# Designing an antibody against a winged helix protein

The target is a winged helix DNA-binding domain-containing protein.

Target sequence (its residues are written without a prefix): MIEAFQNINKAFESKVRLGIMAVLMVNEEADFNFLKEQLSLTDGNLASHTRALEELGYIECSKGFVGRKPRTVFRATKQGREAFKSHIEALENFLKST

Starting antibody Fv (heavy chain H: and light chain L:, each numbered sequentially): VH: DVQLQESGPSLVKPSQTLSLTCSVTGDSIDDRPWSWIRKFPGNRLEYMGYVTYIGRARYNPSLKSRISITRDTSKNQYYLDLNSVTTEDTATYYCANKDGTYWGQGTLVTVSA VL: DIVLTQSPATLSVTPGNSVSLSCRASQSVSDNLHWYQQKSHESPRLLIKAAAELMSGIPSRFSGSGSGTDFTLSINSVETEDFGMYFCQQDYFTNLTFGGGTKLEIK

All structures and outcomes here are computational predictions, untested by experiment.

## The heavy-chain loops around Val26 and Glu28

Step 1. H:Thr52 rests on Val26 and H:Ile54 on Lys85. H:Asp99 hydrogen-bonds to Glu28 through backbone, with its negative charge near Glu28 and Glu29. Would I regret ordering H:T52S, H:I54L and H:D99R together?

Result: No, predicted binding improves, and this becomes the current lead. H:Ser52 keeps Val26, H:Leu54 adds Met25 and Phe84, and H:Arg99 keeps the hydrogen bond without the charge repulsion. Better packing or better electrostatics could be responsible.

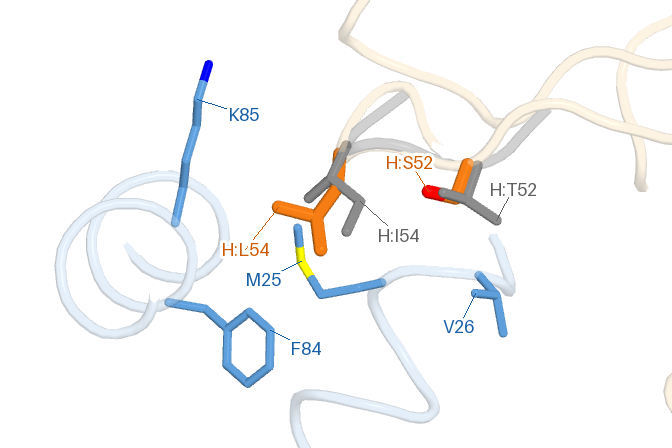
H:I54L and H:T52S near Met25, Val26, Phe84 and Lys85, with old side chains gray, new ones orange and target residues blue. These views use one predicted model apiece and draw its polar contacts as dashes; a bond that most other predictions lack is treated as absent in the text.

Step 2. H:Pro33, in CDR-H1, lies against Val26, Asn27 and Glu28. True or false: H:P33V binds less tightly than the current lead.

Result: False; modelled binding tightens, and valine is carried forward. It gives up Asn27, but H:Tyr53 and H:Lys98 gain contacts with Glu28. Removing the rigid proline may let the loops settle around that glutamate.

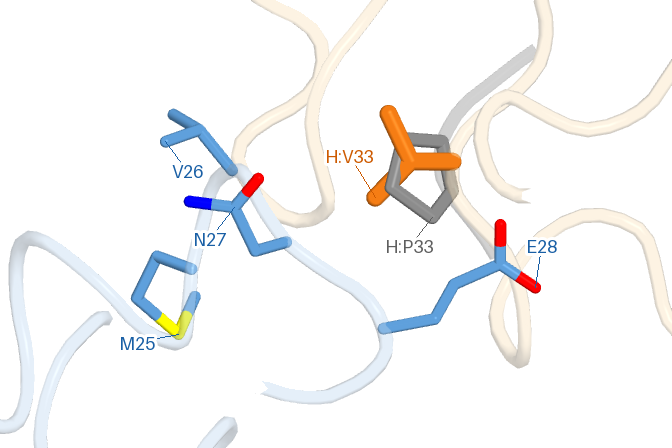
H:P33V beside Val26, Asn27 and Glu28.

Step 3. H:Asp30 grazes Arg81, H:Tyr50 covers Val26, and H:Arg99 bonds to Glu28. H:Tyr53 pairs backbones with Met25 and packs against Met25, Glu28 and Arg81. Can I order H:D30F, H:Y50H, H:Y53R and H:R99K without worrying about losing binding?

Result: No, predicted binding drops sharply. No reliable pose emerges, so the new contacts are unknown. An arginine facing Arg81 is one suspect.

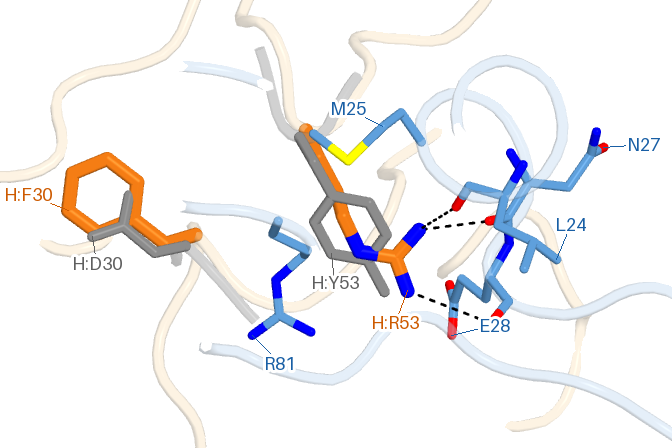
H:Y53R and H:D30F near Met25, Glu28 and Arg81.

Step 4. H:Lys98, in CDR-H3, hydrogen-bonds to Val26's backbone, Asn27 and Glu28. Suppose H:K98R were introduced. What would happen to binding?

Result: It is predicted to weaken. Arginine keeps the bonds to Val26 and Asn27, but both it and H:Asn97 lose their bonds to Glu28. The charge is the same, so the bulkier tip probably disturbs the fit.

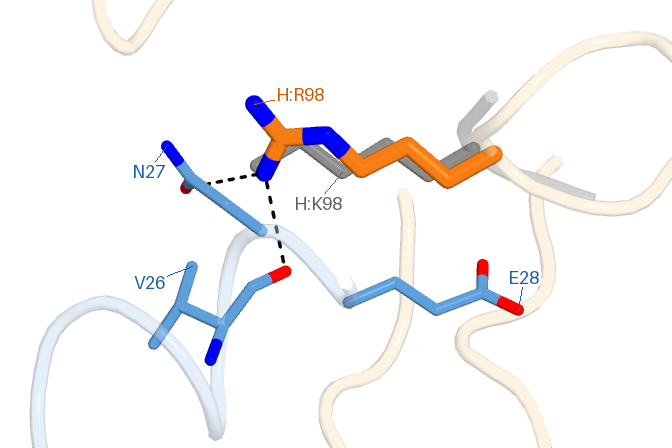
H:K98R beside Val26, Asn27 and Glu28.

## The flanks and the core between them

Step 5. H:Leu54 touches Met25, Phe84 and Lys85, and H:Arg56 forms a salt bridge with Glu92. L:Glu53 bridges to Arg71 and touches Val66. True or false: combining H:L54I, H:R56S and L:E53V strengthens binding.

Result: False; predicted binding is essentially unchanged, so the current lead stays. Isoleucine matches leucine's contacts, H:Ser56 lets go of the target, and L:Val53 packs against Val66 and Arg71. Both salt bridges seem dispensable here.

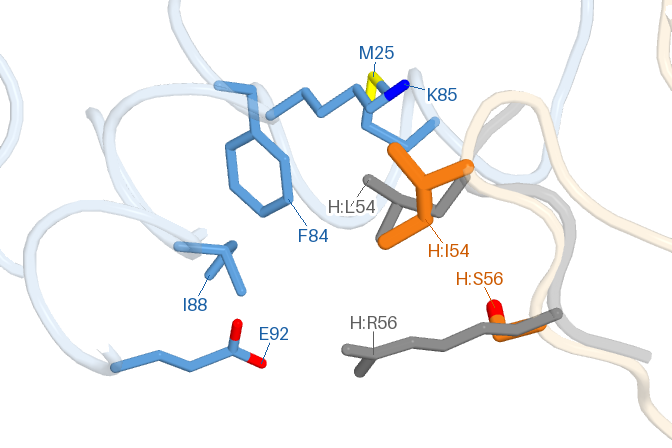
H:L54I and H:R56S near Met25, Phe84, Lys85 and Glu92.

Step 6. H:Asp30 brushes Arg81, H:Ser52 meets Val26, L:Glu53 pairs with Arg71, and L:Met55 has no lasting contact. Is H:D30E with H:S52N, L:E53V and L:M55E an order I'd regret?

Result: Not really; computed binding is about the same, and the set is not kept. L:Val53 again trades the salt bridge for packing, while the other three positions keep their roles, which may explain the tie.

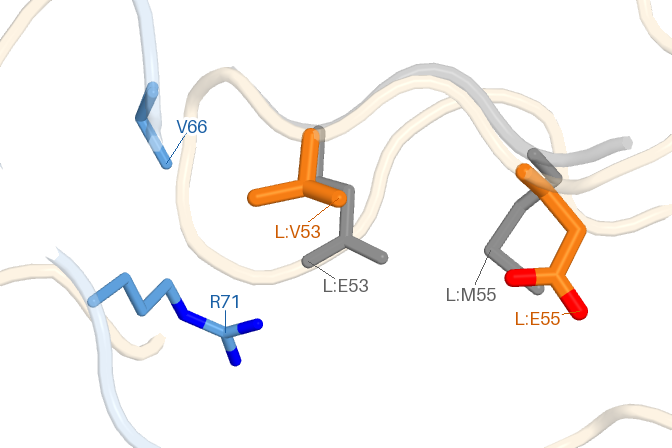
L:E53V and L:M55E near Val66 and Arg71.

Step 7. H:Asp31 forms a salt bridge with Arg81, H:Tyr50 covers Val26, and H:Arg99 bonds to Glu28. L:Tyr92 packs against Phe34 and hydrogen-bonds to Glu37. True or false: a variant with H:D31N, H:Y50S, H:R99E and L:Y92F binds less tightly.

Result: True, predicted binding is far weaker. H:Asn31 keeps only a hydrogen bond, H:Ser50 loses Val26, and L:Phe92 lacks the hydroxyl for Glu37. H:Glu99 reaches Arg75 but puts negative charge back beside Glu28 and Glu29. Any of these could contribute.

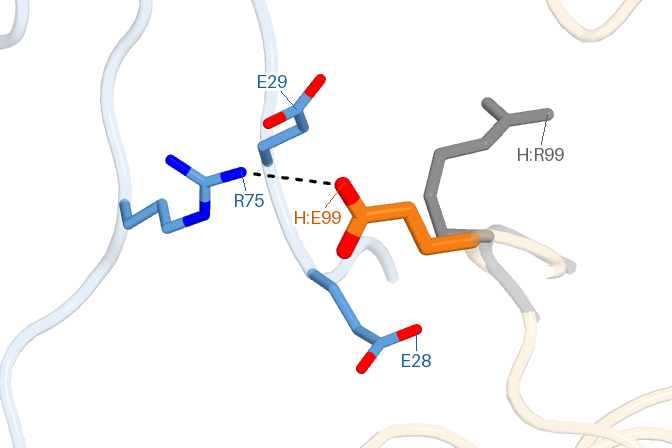
H:R99E among Glu28, Glu29 and Arg75.

Step 8. H:Val33 touches Val26 and Glu28, H:Ser52 meets Val26, H:Leu54 spans Met25, Phe84 and Lys85, and L:Asp91 skims Phe34. Can I order H:V33I, H:S52T, H:L54I and L:D91S without risking binding?

Result: No, binding is expected to drop. H:Ile33 adds Asn27, but H:Ile54 keeps only Met25, and H:Arg32 and H:Tyr50 lose their contacts. Enlarging two residues beside Val26 may crowd the site.

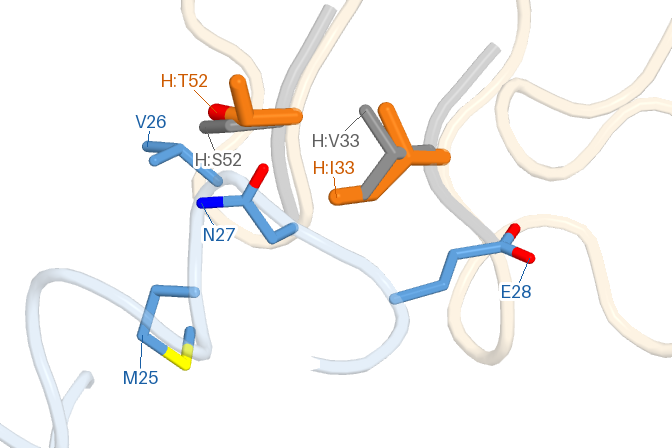
H:V33I and H:S52T around Val26, Asn27 and Glu28.

Step 9. L:Asp91, in CDR-L3, makes only glancing contact with Phe34. Suppose L:D91S were introduced alone. What would happen?

Result: Predicted binding changes little, and the current lead stays. Serine is equally peripheral, which suggests that the heavy-chain substitutions drive the loss in step 8.

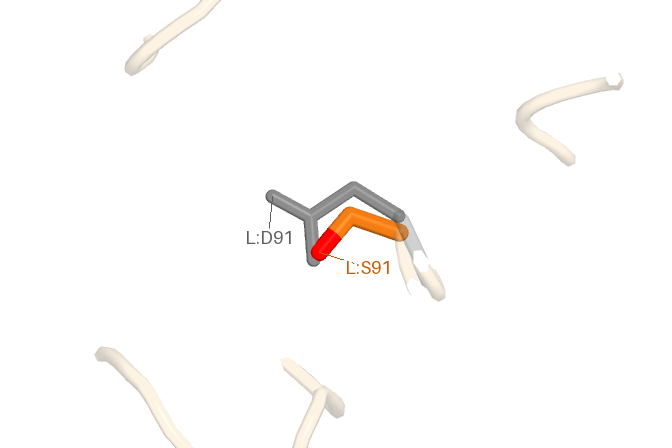
L:D91S, with no target residue near enough to draw.

## Polar contacts at Glu28, Arg71 and Arg81

Step 10. H:Ser52 meets Val26, H:Lys98 bonds along Val26 to Glu28, and L:Ser30 hydrogen-bonds to Glu37. True or false: combining H:S52D, H:K98D and L:S30R strengthens binding.

Result: False; modelled binding gets much weaker. L:Arg30 gains a salt bridge with Glu37, but both aspartates nearly lose contact. Acids probably suit neither hydrophobic Val26 nor acidic Glu28.

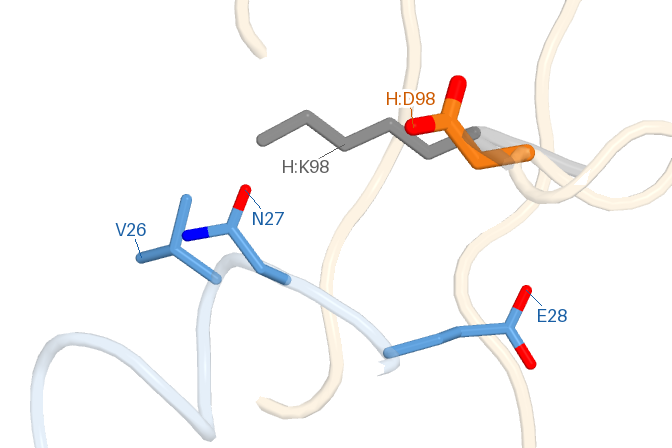
H:K98D beside Val26, Asn27 and Glu28.

Step 11. H:Asp31 and H:Arg32 form salt bridges with Arg81 and Glu28 respectively, while L:Ala52 grazes Val66. Would I regret ordering H:D31L, H:R32K and L:A52G?

Result: Probably; predicted binding gets far worse. H:Leu31 lies against Arg81, Glu82 and Lys85, H:Lys32 leaves Glu28 for like-charged Arg81, and L:Gly52 loses contact. H:Tyr53 also loses its backbone bond to Met25, suggesting that the heavy chain slips out of position.

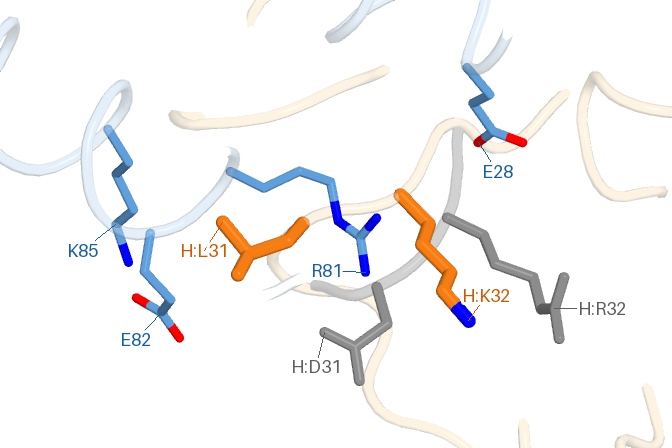
H:D31L and H:R32K near Glu28, Arg81, Glu82 and Lys85, with the old binder laid onto the new pose.

Step 12. H:Asp30 skims Arg81, H:Tyr50 covers Val26, and L:Glu53 contacts Val66 and Arg71. True or false: a variant with H:D30Y, H:Y50L and L:E53M binds less tightly.

Result: True, it is predicted to bind less tightly. H:Tyr30 stays peripheral, H:Leu50 hardly reaches Val26, and L:Met53 keeps only Val66. Unlike valine, methionine offers Arg71 no replacement contact, which may add to the cost of losing the ring at H:50.

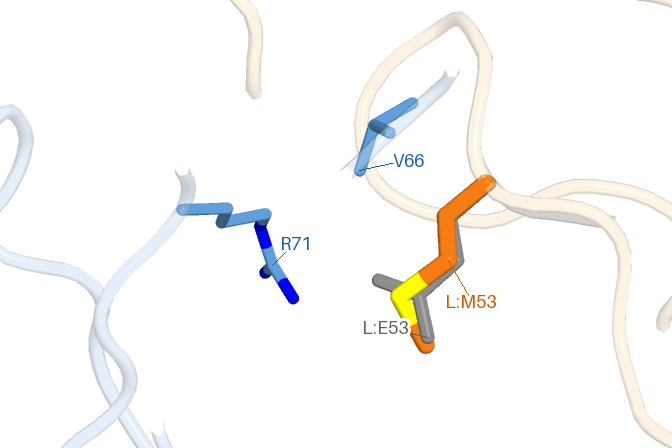
L:E53M near Val66 and Arg71.

Step 13. H:Ser52 meets Val26, H:Arg99 bonds to Glu28 through backbone, and L:Thr94 makes no stable contact. Can I order H:S52N, H:R99G and L:T94P without worrying about binding?

Result: Yes, predicted binding holds steady, though the set is not kept. H:Asn52 retains Val26 and L:Pro94 stays clear of the target. H:Gly99 preserves the Glu28 bond, so this position apparently needs no side chain.

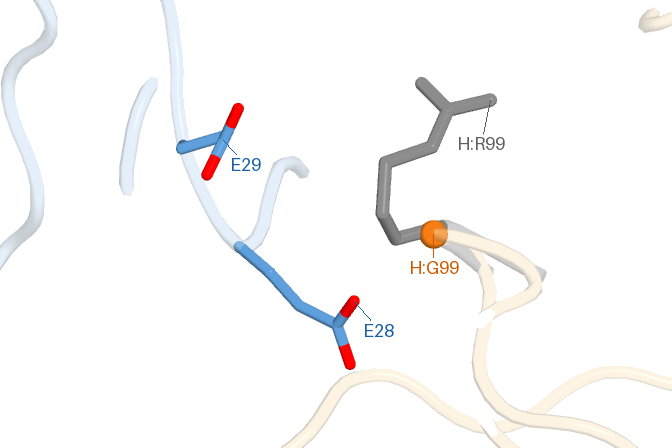
H:R99G beside Glu28 and Glu29.

Step 14. H:Arg32 forms a salt bridge with Glu28, H:Arg99 bonds to the same residue, L:Glu53 pairs with Arg71, and L:Thr94 is out of contact. Suppose H:R32H, H:R99G, L:E53V and L:T94P were introduced. What would happen?

Result: Binding is predicted to improve, and all four enter the current lead. H:His32 hydrogen-bonds to Glu28, H:Val33 gains a backbone bond there while H:Lys98 loses one, and L:Val53 packs against Val66 and Arg71. The other three substitutions have appeared in neutral sets, making histidine a plausible contributor, but it is never tested alone.

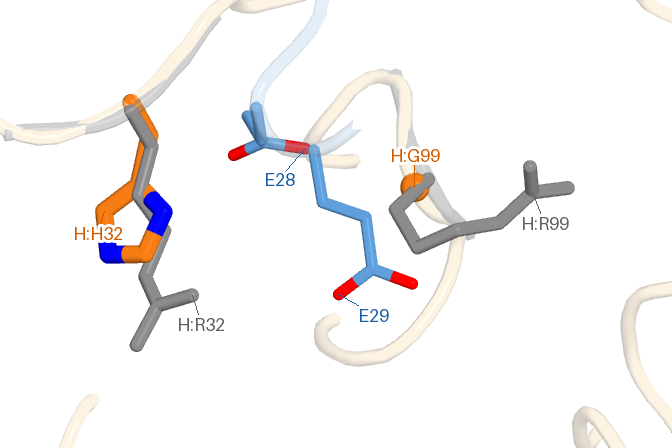
H:R99G and H:R32H around Glu28 and Glu29.

Step 15. H:Asn97 packs against Glu28 and hydrogen-bonds to it. True or false: H:N97R strengthens binding.

Result: False; computed binding weakens. Arginine makes a salt bridge with Glu28, but H:Val33 and H:Tyr53 stop packing there and H:Gly99 loses its bond. The long side chain probably displaces more than it adds.

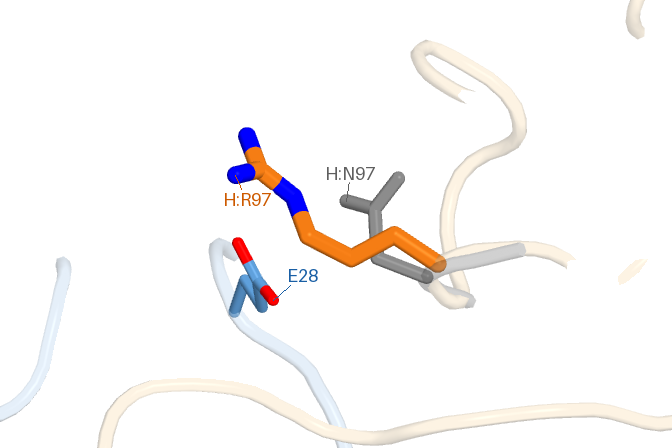
H:N97R beside Glu28.

## CDR-H2 and the Phe34 patch

Step 16. H:Tyr50 covers Val26, H:Tyr53 packs against Met25, Glu28 and Arg81, and L:Asn32 touches Phe34. Is H:Y50R with H:Y53H and L:N32F an order I'd regret?

Result: Probably; predicted binding falls steeply. H:Arg50 still meets Val26, and L:Phe32 adds Asp31 and Asn33. However, H:His53 no longer packs against Glu28, and CDR-H3 loosens there. That erosion may outweigh the added light-chain packing.

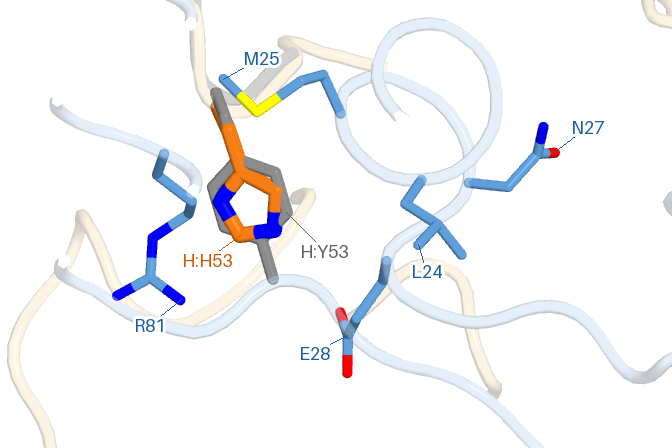
H:Y53H near Met25, Glu28 and Arg81.

Step 17. H:Tyr50 and H:Ser52 flank Val26, while L:Tyr92 holds Phe34 and Glu37. True or false: a variant with H:Y50F, H:S52K and L:Y92T binds less tightly.

Result: True, modelled binding is much weaker. Both heavy-chain replacements still touch Val26, but H:Lys98 loses its bond to that backbone, and L:Thr92 loses contact altogether. Threonine is probably too short to replace the tyrosine, and lysine may crowd Val26.

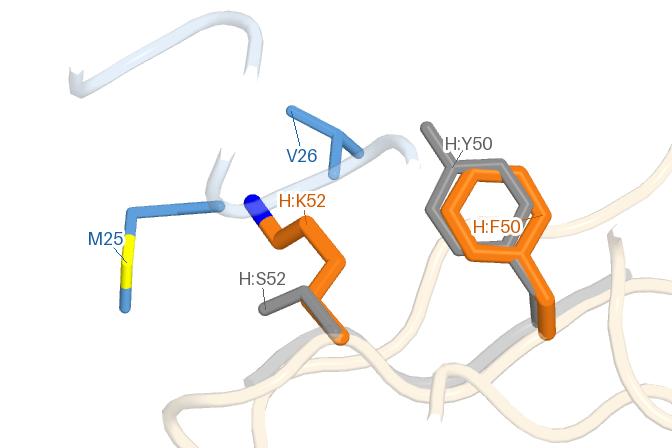
H:S52K and H:Y50F near Met25 and Val26.

Step 18. H:Asp31 bridges to Lys78 and Arg81, H:Tyr50 covers Val26, and H:Leu54 touches Met25, Phe84 and Lys85. Can I order H:D31R, H:Y50H and H:L54M without risking binding?

Result: No, a large drop is predicted. H:Met54 adds Ile88, but H:Arg31 loses both salt bridges and H:His50 scarcely reaches Val26. Reversing the charge beside a basic patch is a likely cause.

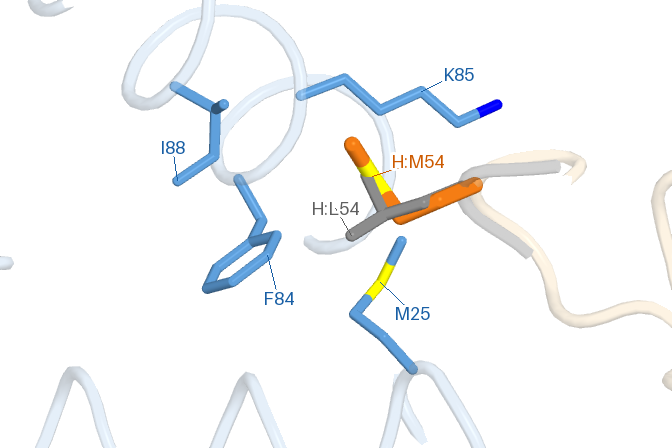
H:L54M near Met25, Phe84, Lys85 and Ile88.

## What this target wants

The best design comes from step 14 and is predicted to bind far better than the start, with a confidently modelled interface. It carries H:R32H, H:P33V, H:T52S, H:I54L, H:D99G, L:E53V and L:T94P.

Final sequence: VH: DVQLQESGPSLVKPSQTLSLTCSVTGDSIDDHVWSWIRKFPGNRLEYMGYVSYLGRARYNPSLKSRISITRDTSKNQYYLDLNSVTTEDTATYYCANKGGTYWGQGTLVTVSA VL: DIVLTQSPATLSVTPGNSVSLSCRASQSVSDNLHWYQQKSHESPRLLIKAAAVLMSGIPSRFSGSGSGTDFTLSINSVETEDFGMYFCQQDYFPNLTFGGGTKLEIK

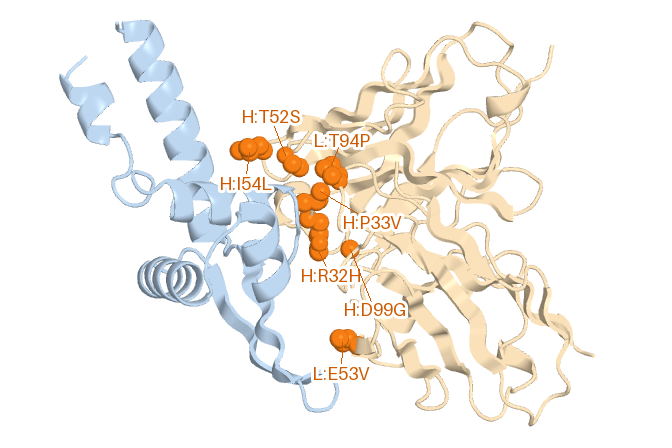
The final complex, with the target pale blue, the binder pale orange and side chains that differ from the start as orange spheres.

The predictions favor a close fit around the target's Met25 to Glu28 stretch. H:His32, H:Asn97 and H:Lys98 supply hydrogen bonds, H:Val33 packs and bonds through backbone, and glycine suffices at H:99. A small residue at H:52 sits beside Val26, while a hydrophobic one at H:54 covers Met25 and Phe84.

They also favor an acid at H:31 facing Lys78 and Arg81, and tyrosines at H:50, H:53 and L:92, the last pairing its ring with Phe34 and its hydroxyl with Glu37. Every variant replacing one of these four fares worse, though always with other substitutions present. L:53 accepts valine in place of a salt bridge, and L:91 tolerates serine.

The predictions argue against arginine at H:97 or H:98 and, less directly, against acids at H:52, H:98 or H:99. Around Glu28, they favor preserving the network of hydrogen bonds and packing over adding a salt bridge.